The target is the holo-[acyl-carrier-protein] synthase from the candidate division TA06 bacterium, and the binder is a nanobody.

Target sequence: MGITPKAGEEEIQVGIDLVEVGRVQRLIEKWGERFKRRVFTDGEIAFSETLKNKYQSYASRFCAKEALLKAIGTGLSHGVRWKDMEVVDDGRRKPSFSLEGRVAELVGERRVTLSLSHTSEYATAIVILS

Starting binder sequence: QVQLQESGGGLVQAGGSLRLSCAASGNIHIILAAGWYRQAPGKEREFVASIDFDDSTNYADSVKGRFTISRDNAKNTVYLQMNSLKPEDTAVYYCAVSFTLFRPRGDGFGYWGQGTQVTVSS

Backbone model:
């Protein structure tokens, strides 16, 4: 049987993602509410829709979720759902995740650290599980 | 659990046509990218066709002009129209899909079907 990480054994998992804001915008425009409602929580949609640069907000959140999936390594298999990953970012504090469901189980007690950055054209995210 | 169900395979005479379907069941995720691969006995699995979220497509040289990949997003289904079939097209055909935009290795597909047999006789 392989070794399962335990207290005192540090296994750091990292995920990084980079997306073009324009690709996310085209995806949302082409697929409409069907895509938005499947990927983003109501809170994420409500916040993003208050912004003049809403597609930058959507792209950053999507990018963060993709980075988390990479860090976990399972993708969307094993019952992981997009909306079980919520990016909490009110502009006043550092962005963080609120996790539910299967993704929360897969992360377990590990610390999830999220960092986001963007330009007008790109969004990037780094997720560290430690 | 996501399950992909391929259908439309079977036995067909050379020069004939088949349409393969790949439907995702039990899945609430949108297929952002998809592809078809095939594997003949004793050979490695090879790329046939792919389609990205913007409907851009790519084809293996051996099938260009004869095969067309498409999808119906409302039905969460991917298709491969295969025309002018040849005996060398005989293989098990696999559907592969991705629900994300990243492609970390190779084609980056995360989900694969069980395969459907296509046999072209002449």
């Amino acid at each position: 049987m392989g070794i399962t990480p335990k207290a005192g054994e540090e296994e750091i998992q990292v995920g990084i993602d980079l997306v073009e804001v324009g690709r996310v915008q085209r995806l949302i425009e082409k697929w409409g509410e069907r895509f938005k409602r499947r990927v983003f929580t109501d809170g994420e949609i409500a916040f993003s829709e208050t912004l003049k640069n809403k597609y930058q907000s959507y792209a950053s959140r999507f990018c963060a979720k993709e980075a988390l999936l990479k860090a976990i390594g399972t993708g969307l298999s094993h019952g992981v759902r997009w909306k079980d990953m919520e990016v909490v970012d009110d502009g006043r504090r550092k962005p963080s995740f609120s996790l539910e469901g299967r993704v929360a189980e897969l992360v377990g007690e590990r610390r999830v650290t999220l960092s986001l950055s963007h330009t007008s054209e790109y969004a990037t995210a780094i997720v560290i599980l430690s | 659990q996501v399950q992909l169900q391929e259908s439309g395979g079977g036995l067909v005479q050379a020069g004939g046509s088949l349409r393969l379907s790949c439907a995702a069941s039990g899945n609430i995720h949108i297929i952002l990218a998809a592809g078809w691969y095939r594997q003949a006995p004793g050979k490695e699995r090879e790329f046939v066709a792919s389609i990205d979220f913007d409907d851009s497509t790519n084809y293996a040289d051996s099938v260009k002009g004869r095969f067309t990949i498409s999808r119906d997003n409302a039905k969460n289904t991917v298709y491969l129209q295969m025309n002018s079939l040849k005996p060398e097209d005989t293989a098990v055909y696999y559907c592969a899909v991705s629900f994300t935009l990243f492609r970390p290795r190779g084609d980056g597909f995360g989900y694969w079907g069980q395969g459907t047999q296509v046999t072209v006789s002449s």

Nothing here was tested at the bench: every structure and every effect on binding described below is the output of a structure prediction model. Residues are numbered sequentially along each chain, not by an antibody scheme.

A change was made to the starting binder, which was the first running best: L101W/Y111V. The predicted outcome for binding was a steep decline. Both positions lie in CDR3. L101 had rested on the target's L27 and F62, with its backbone hydrogen-bonded to E66, while the side chain of Y111 had hydrogen-bonded to the backbone of the target's L76 and S77. The model could not place the variant reliably, so its new contacts are unknown. One likely factor is that valine's side chain cannot form hydrogen bonds. The starting binder remained the running best.

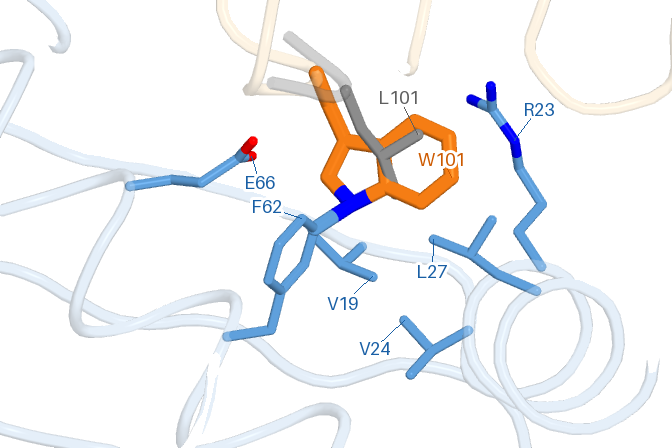
Close-up of L101W, with the old side chain in gray, the new one in orange and target residues including L27, F62 and E66 in blue. The close-ups each come from a single predicted structure, whose polar contacts are dashed; only those that persist from model to model count as bonds in the text.

Following I28V/F102D, the complex with the target was predicted to be about equally stable. In CDR1, V28 kept the backbone hydrogen bond to the target's R38 but lost the contact with R81. In CDR3, F102 had lain against the target's E66 and K70; D102 formed a salt bridge with K70 but also sat near D17, another acid. The attraction and the repulsion may have roughly offset each other. With no predicted gain, neither replacement was kept.

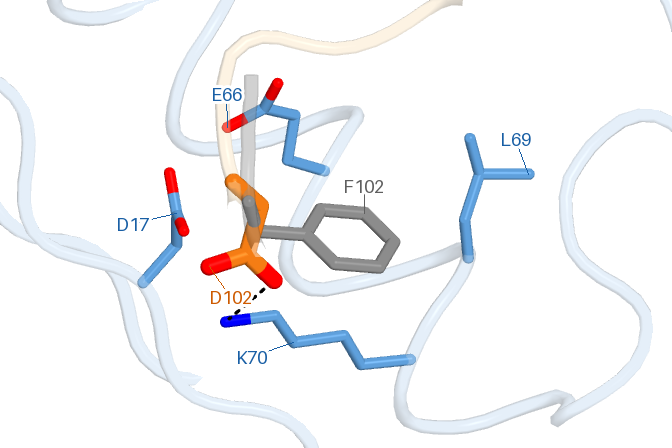
Close-up of F102D beside the target's D17, E66, L69 and K70.

In the modelling, I28D/L32I/A33D/T100G appeared to compromise binding severely. The first three replacements fall in CDR1, the last in CDR3. Before them, I28 had touched the target's R81 and L32 its L27, T100 had covered W82, and A33 had no steady target contact. The variant had no dependable predicted pose, so the cause stays open among the four. Glycine, at least, has no side chain with which to cover W82. The running best was unchanged.

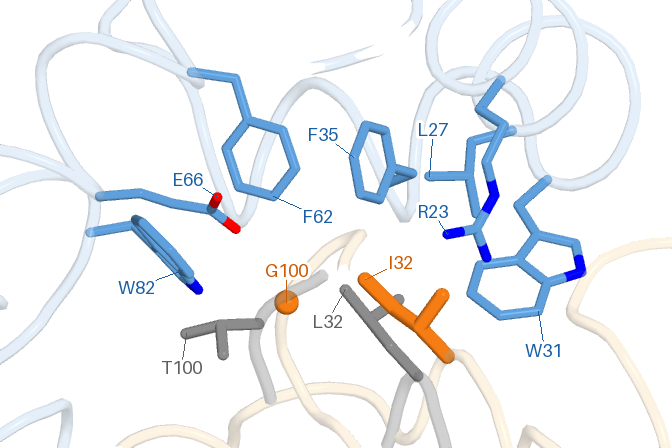
Close-up of L32I and T100G, with target residues including L27, E66 and W82.

Where H29D/I30F/D54E was made, this binder's predicted affinity climbed. In CDR1, H29 had touched the target's L76 and hydrogen-bonded to the backbone of V80; D29 instead formed a salt bridge with R38. F30 kept the contacts I30 had made with W31, R34, F35 and R38. In CDR2, D54 had no steady target contact, whereas E54 formed salt bridges with R23 and R26. There were losses too, including D55's salt bridge with K30. The new acid-to-arginine pairings plausibly helped, though the three replacements were not separated. All three were carried forward.

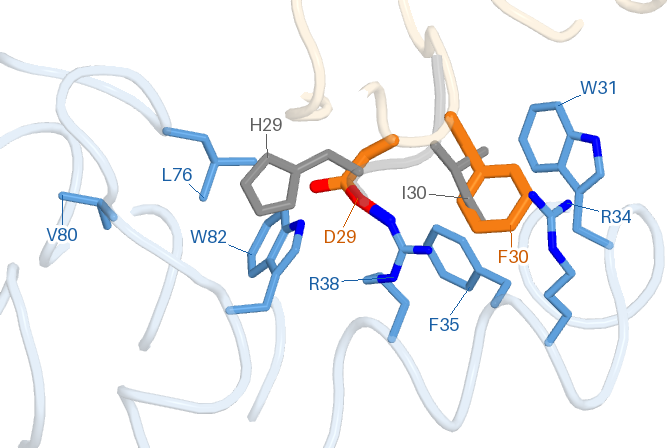
Close-up of H29D and I30F, with target residues including W31, R34, F35 and R38.

Annotation for E54Y/F99I/L101I/F102L, by prediction: strongly affinity-reducing. E54 in CDR2 had been paired with the target's R23 and R26. The other three sit in CDR3, where F99 had covered L76, L101 had reached L27 and F62, and F102 had lain on E66 and K70. No reliable pose emerged, so the new contacts cannot be read. Tyrosine lacks the negative charge that E54 had offered the arginines, which may have contributed, but the variant does not isolate it. The running best stood.

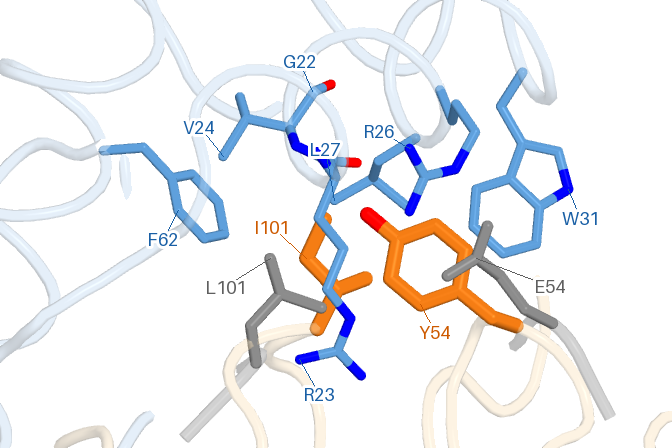
Close-up of E54Y and L101I, the variant laid onto the earlier design's pose, with target residues including R23, R26, L27 and F62.

Substitution set D29S/L32R/Y111K; predicted standing against the running best: it underperformed by a wide margin. In CDR1, D29 had held a salt bridge with the target's R38 and L32 had rested on L27 and W31. In CDR3, Y111 had hydrogen-bonded to the backbone of L76. The model again gave no trustworthy arrangement. A plausible problem is R32, which would bring a positive charge to a spot where a greasy side chain had met L27 and W31. The set was dropped.

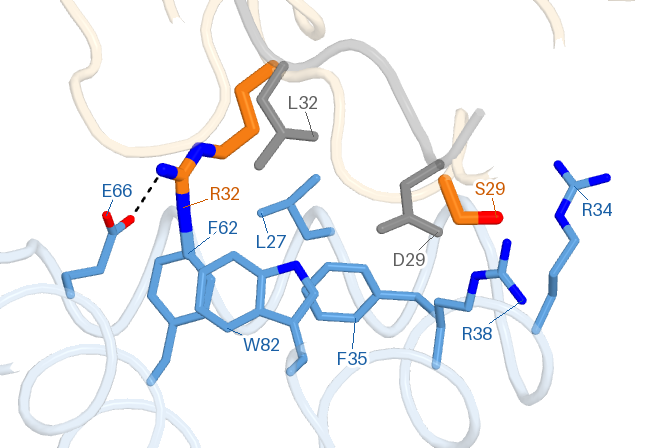
Close-up of D29S and L32R, with target residues including L27, R34, R38 and E66.

A further change was made to the binder: A33V/F102W/R103A/D107G. The predicted outcome for binding was an improvement. W102 in CDR3 rested on the target's E66 and K70, just as F102 had. The other three positions, A33 in CDR1 and R103 and D107 in CDR3, had no steady target contact before or after. Elsewhere, L101 gained contact with R23. Tryptophan offers a larger aromatic surface than phenylalanine, which may have helped, but the contacts explain little and the credit cannot be divided. All four replacements joined the running best.

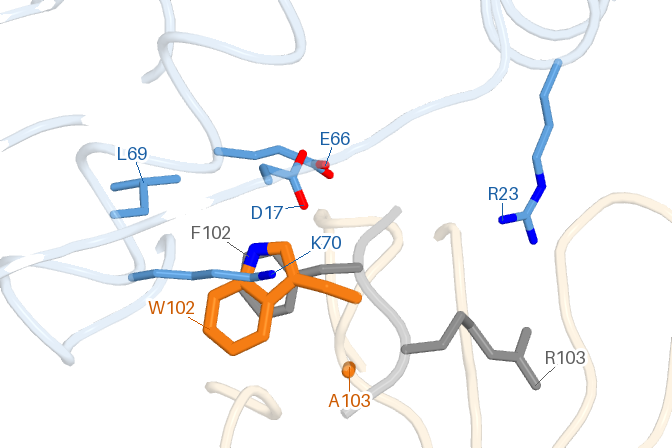
Close-up of F102W and R103A, with the target's D17, R23, E66, L69 and K70.

Following L32I/A34M, the complex with the target was predicted to be more stable. I32 in CDR1 still rested on the target's L27 and W31, as L32 had, and position 34 had no steady target contact with either residue. The shifts lay elsewhere: F53 moved from R23 to R26, L101 lost R23, and Y111 came to rest on L76. These contacts do not account for the gain. Both replacements were carried forward, even though L32I had also been part of an earlier set with a poor prediction.

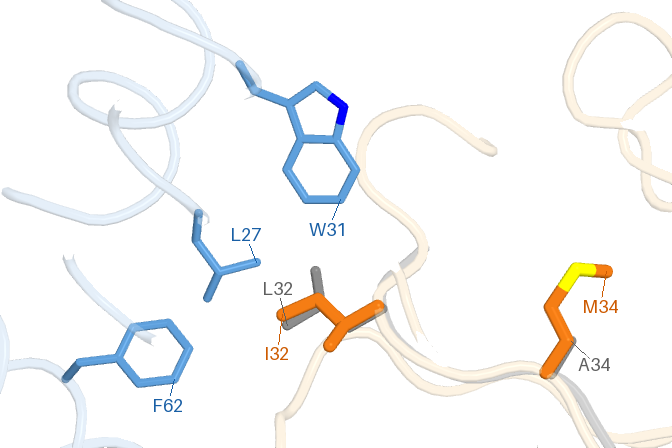
Close-up of L32I and A34M, with the target's L27, W31 and F62.

In the modelling, D29Y/Y111L appeared to compromise binding, by a plain rather than a large margin. In the running best, D29 in CDR1 formed salt bridges with the target's R34 and R38; Y29 only grazed them. In CDR3, Y111 had hydrogen-bonded to the backbone of L76 and rested on L76 and S77, while L111 had no steady target contact. Losing the negative charge and the hydrogen bond together probably hurt, in unknown proportions. Neither replacement was kept.

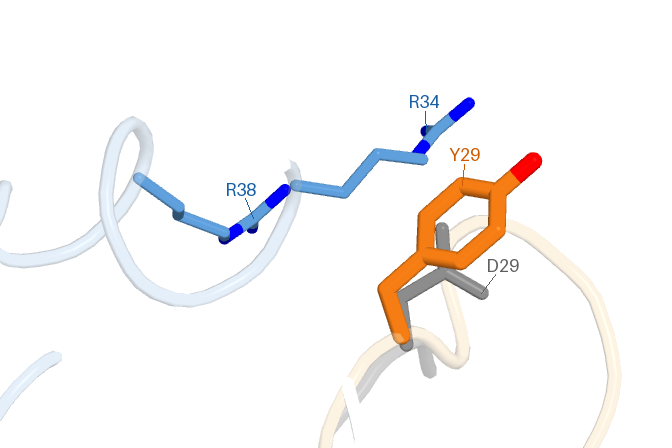
Close-up of D29Y beside the target's R34 and R38.

Where F30Y/I31Y/I32F was made, all within CDR1, this binder's predicted affinity slipped a long way. Y30 lost contact with the target's R34 but hydrogen-bonded to W82, and Y31 gained a firmer contact with W31. F32, however, lost the contacts I32 had made with L27 and W31. In CDR3, the unaltered Y111 lost its hydrogen bond to the backbone of L76. The new contacts evidently did not make up for the losses, perhaps because the larger side chains crowded the loop. The running best was retained.

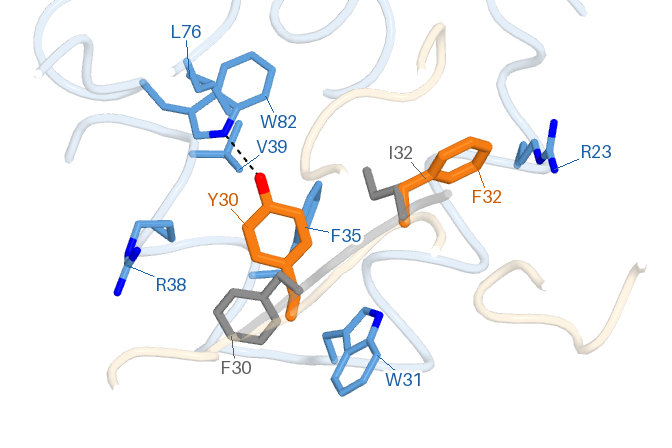
Close-up of F30Y and I32F, with target residues including W31, F35, R38 and W82.

Annotation for G110E, by prediction: affinity-enhancing. This CDR3 replacement came alone, so the predicted gain belongs to it. G110 had only brushed the target's T74 and S77. E110 rested on G75, L76 and S77, and its side chain hydrogen-bonded to the backbone of L76. Nearby, L101 regained R23 and W102 reached G75, while T100 let go of E66 and W82. The likeliest reason is that glutamate supplies a polar side chain where glycine had none. G110E became part of the running best.

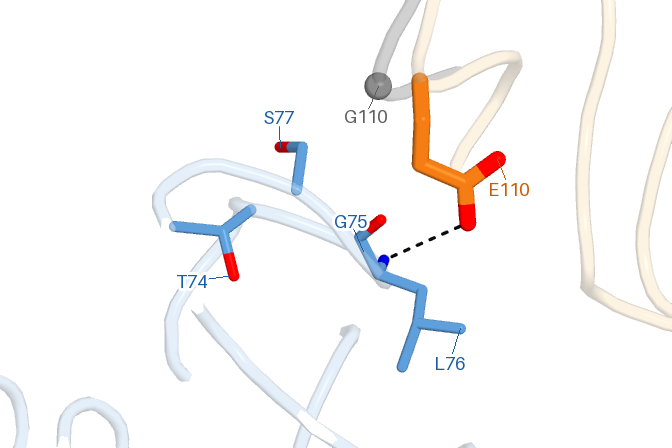
Close-up of G110E beside the target's T74, G75, L76 and S77.

Substitution set I31L/F99Q; predicted standing against the running best: far behind it. Position 31 in CDR1 grazed the target's W31 with either residue. In CDR3, F99 had rested on L76, whereas Q99 only skimmed L76 and W82. F30 also lost R34, and I32 lost W31. A polar side chain in place of an aromatic one against L76 is a reasonable suspect, although the pair was not split. The running best was unchanged.

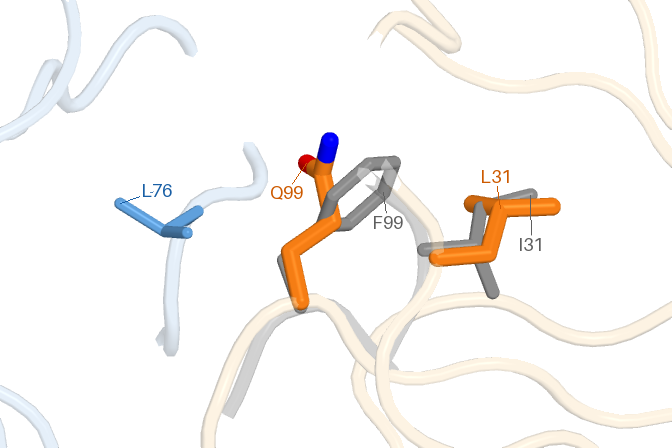
Close-up of I31L and F99Q, with the target's L76.

Another change was made to the binder, in CDR2: D52R/F53L. The predicted outcome for binding was a large decline. D52 had formed a salt bridge with the target's R23; R52 put a second positive charge beside it. L53 kept L27 and W31 but lost R26. E54 picked up a salt bridge with R23, yet D29 lost its own with R38. Repulsion between R52 and R23 is the most obvious explanation, with the share due to F53L unknown. Neither replacement went forward.

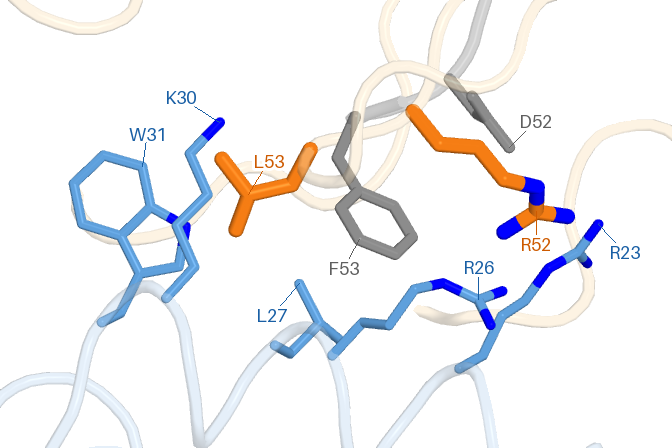
Close-up of D52R and F53L, with the target's R23, R26, L27, K30 and W31.

Following Y111G, the complex with the target was predicted to be less stable, though not drastically so. As the only replacement, it isolates the CDR3 tyrosine. Y111 had hydrogen-bonded to the backbone of the target's L76 and rested on S77; G111 had no steady target contact. W102 also lost G75, and E110 lost S77. The simplest inference is that glycine has no side chain to replace those contacts. Y111 stayed in the running best.

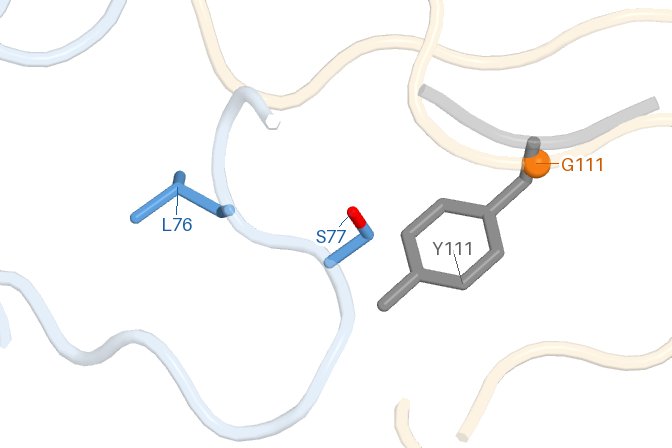
Close-up of Y111G beside the target's L76 and S77.

In the modelling, D29E/F53L/F99M/Y111M appeared to compromise binding severely. D29 had been paired with the target's R34 and R38, F53 had rested on R26, L27 and W31, F99 on L76, and Y111 had hydrogen-bonded to the backbone of L76. No dependable pose was predicted. Glutamate keeps the negative charge at position 29, so a loss of charge there cannot be the explanation; methionine at 111, however, gives up tyrosine's hydroxyl group. The four effects remain tangled, and the running best stood.

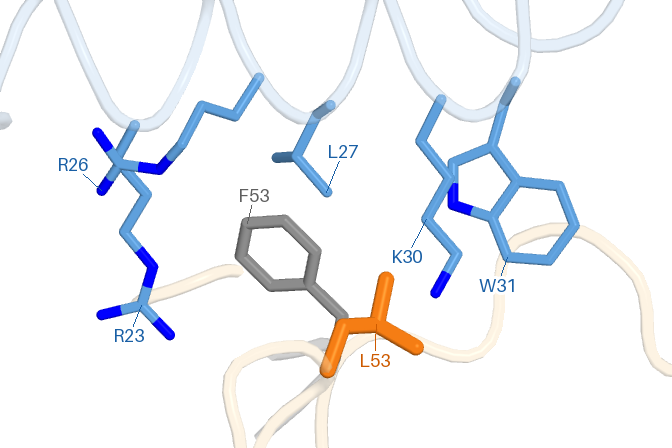
Close-up of F53L, with the target's R23, R26, L27, K30 and W31.

Where F53W/E110Y was made, this binder's predicted affinity slipped far below that of the running best. In CDR2, W53 still rested on the target's L27 and W31, trading R26 for R23 and K30. In CDR3, Y110 made no steady target contact, losing everything E110 had held at G75, L76 and S77, including the hydrogen bond to the backbone of L76. That loss is the clearer weakness, but the larger side chain at 53 may share the blame. Both replacements were dropped.

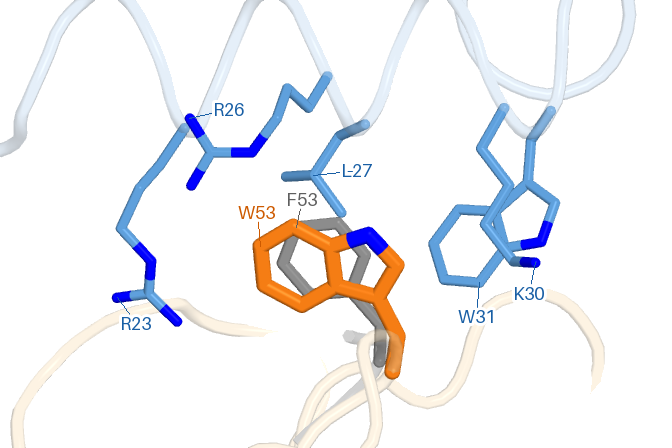
Close-up of F53W, with the target's R23, R26, L27, K30 and W31.

Annotation for F30H/F99V, by prediction: strongly affinity-reducing. In CDR1, H30 kept the target's F35 and R38 but lost W31 and R34. In CDR3, V99 still touched L76, as F99 had. I32 and F53 both came away from W31, and L101 lost its backbone hydrogen bond to R23. Histidine is more polar than phenylalanine and may suit this patch less well, though F99V cannot be cleared. The running best did not change.

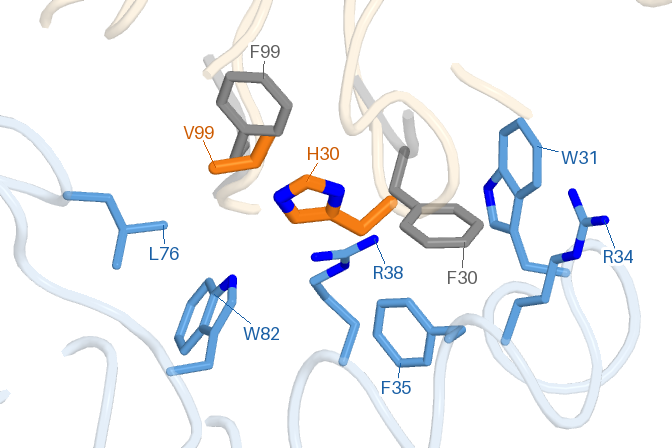
Close-up of F30H and F99V, with target residues including W31, R34, F35, R38 and L76.

Substitution set F30Y/I32R/T100D; predicted standing against the running best: it underperformed by a wide margin. The model placed this binder differently on the target. From CDR1, Y30 now touched K70, and R32 formed a salt bridge with E66 and rested on L69; from CDR3, D100 paired with R23. Each new charge found an opposite partner, yet the changed pose gave up the earlier arrangement around W31, R34 and L27. Which replacement caused the shift cannot be told. None was kept.

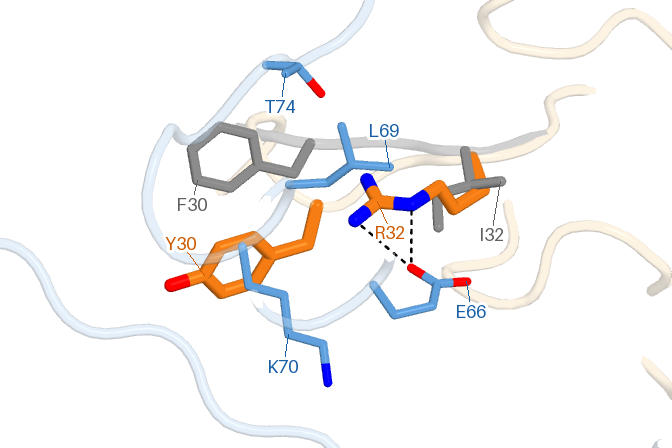
Close-up of F30Y and I32R, the old binder laid onto the new pose, with the target's E66, L69, K70 and T74.

The overall best was therefore the running best that first carried G110E. Relative to the starting binder it holds H29D, I30F, L32I, A33V, A34M, D54E, F102W, R103A, D107G and G110E, and it is predicted to bind far better.

Final binder sequence: QVQLQESGGGLVQAGGSLRLSCAASGNIDFIIVMGWYRQAPGKEREFVASIDFEDSTNYADSVKGRFTISRDNAKNTVYLQMNSLKPEDTAVYYCAVSFTLWAPRGGGFEYWGQGTQVTVSS

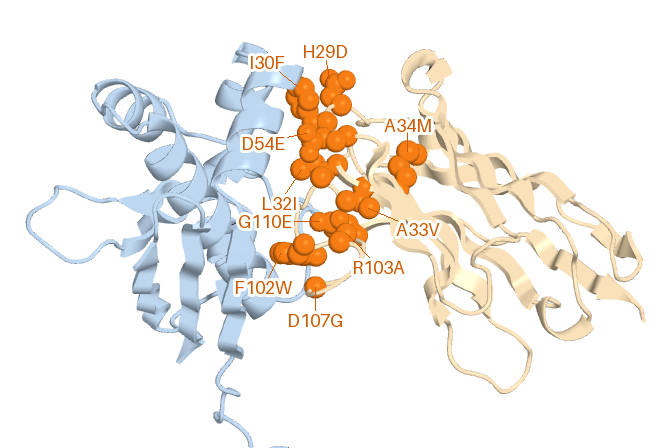
The whole final complex, target in pale blue and binder in pale orange, with the side chains that differ from the start shown as orange spheres.

Taken together, the predictions favor a binder that meets this target's positive patch with acids and its greasy patch with well-fitted hydrophobic side chains. In the final model, the binder's D29 pairs with the target's R34 and R38, D52 with R23, and E54 with R26. Arginine at 52 is best avoided, since it would face R23. Uncharged replacements at 29 and 54 appeared only in losing combinations, as did glutamate at 29, so charge alone may not suffice there.

Between those pairings, the predictions favor phenylalanine at 30 and 53 and a compact aliphatic residue at 32, set against W31, L27 and their neighbors. Arginine or phenylalanine at 32, tyrosine or histidine at 30, and leucine or tryptophan at 53 all came with large predicted losses, though always in company. In CDR3, leucine at 101 fills the space by L27 and F62, and phenylalanine at 99 covers L76; every set that altered either one fared far worse. Position 102 seems more forgiving: tryptophan came with a gain, and aspartate roughly held level.

The firmest lessons come from replacements made alone. Around G75, L76 and S77, the predictions favor side chains that can hydrogen-bond to the target's backbone: glutamate at 110 and tyrosine at 111. Glycine was predicted to be worse at both positions, and no substitute for Y111 appeared in a variant that held its ground.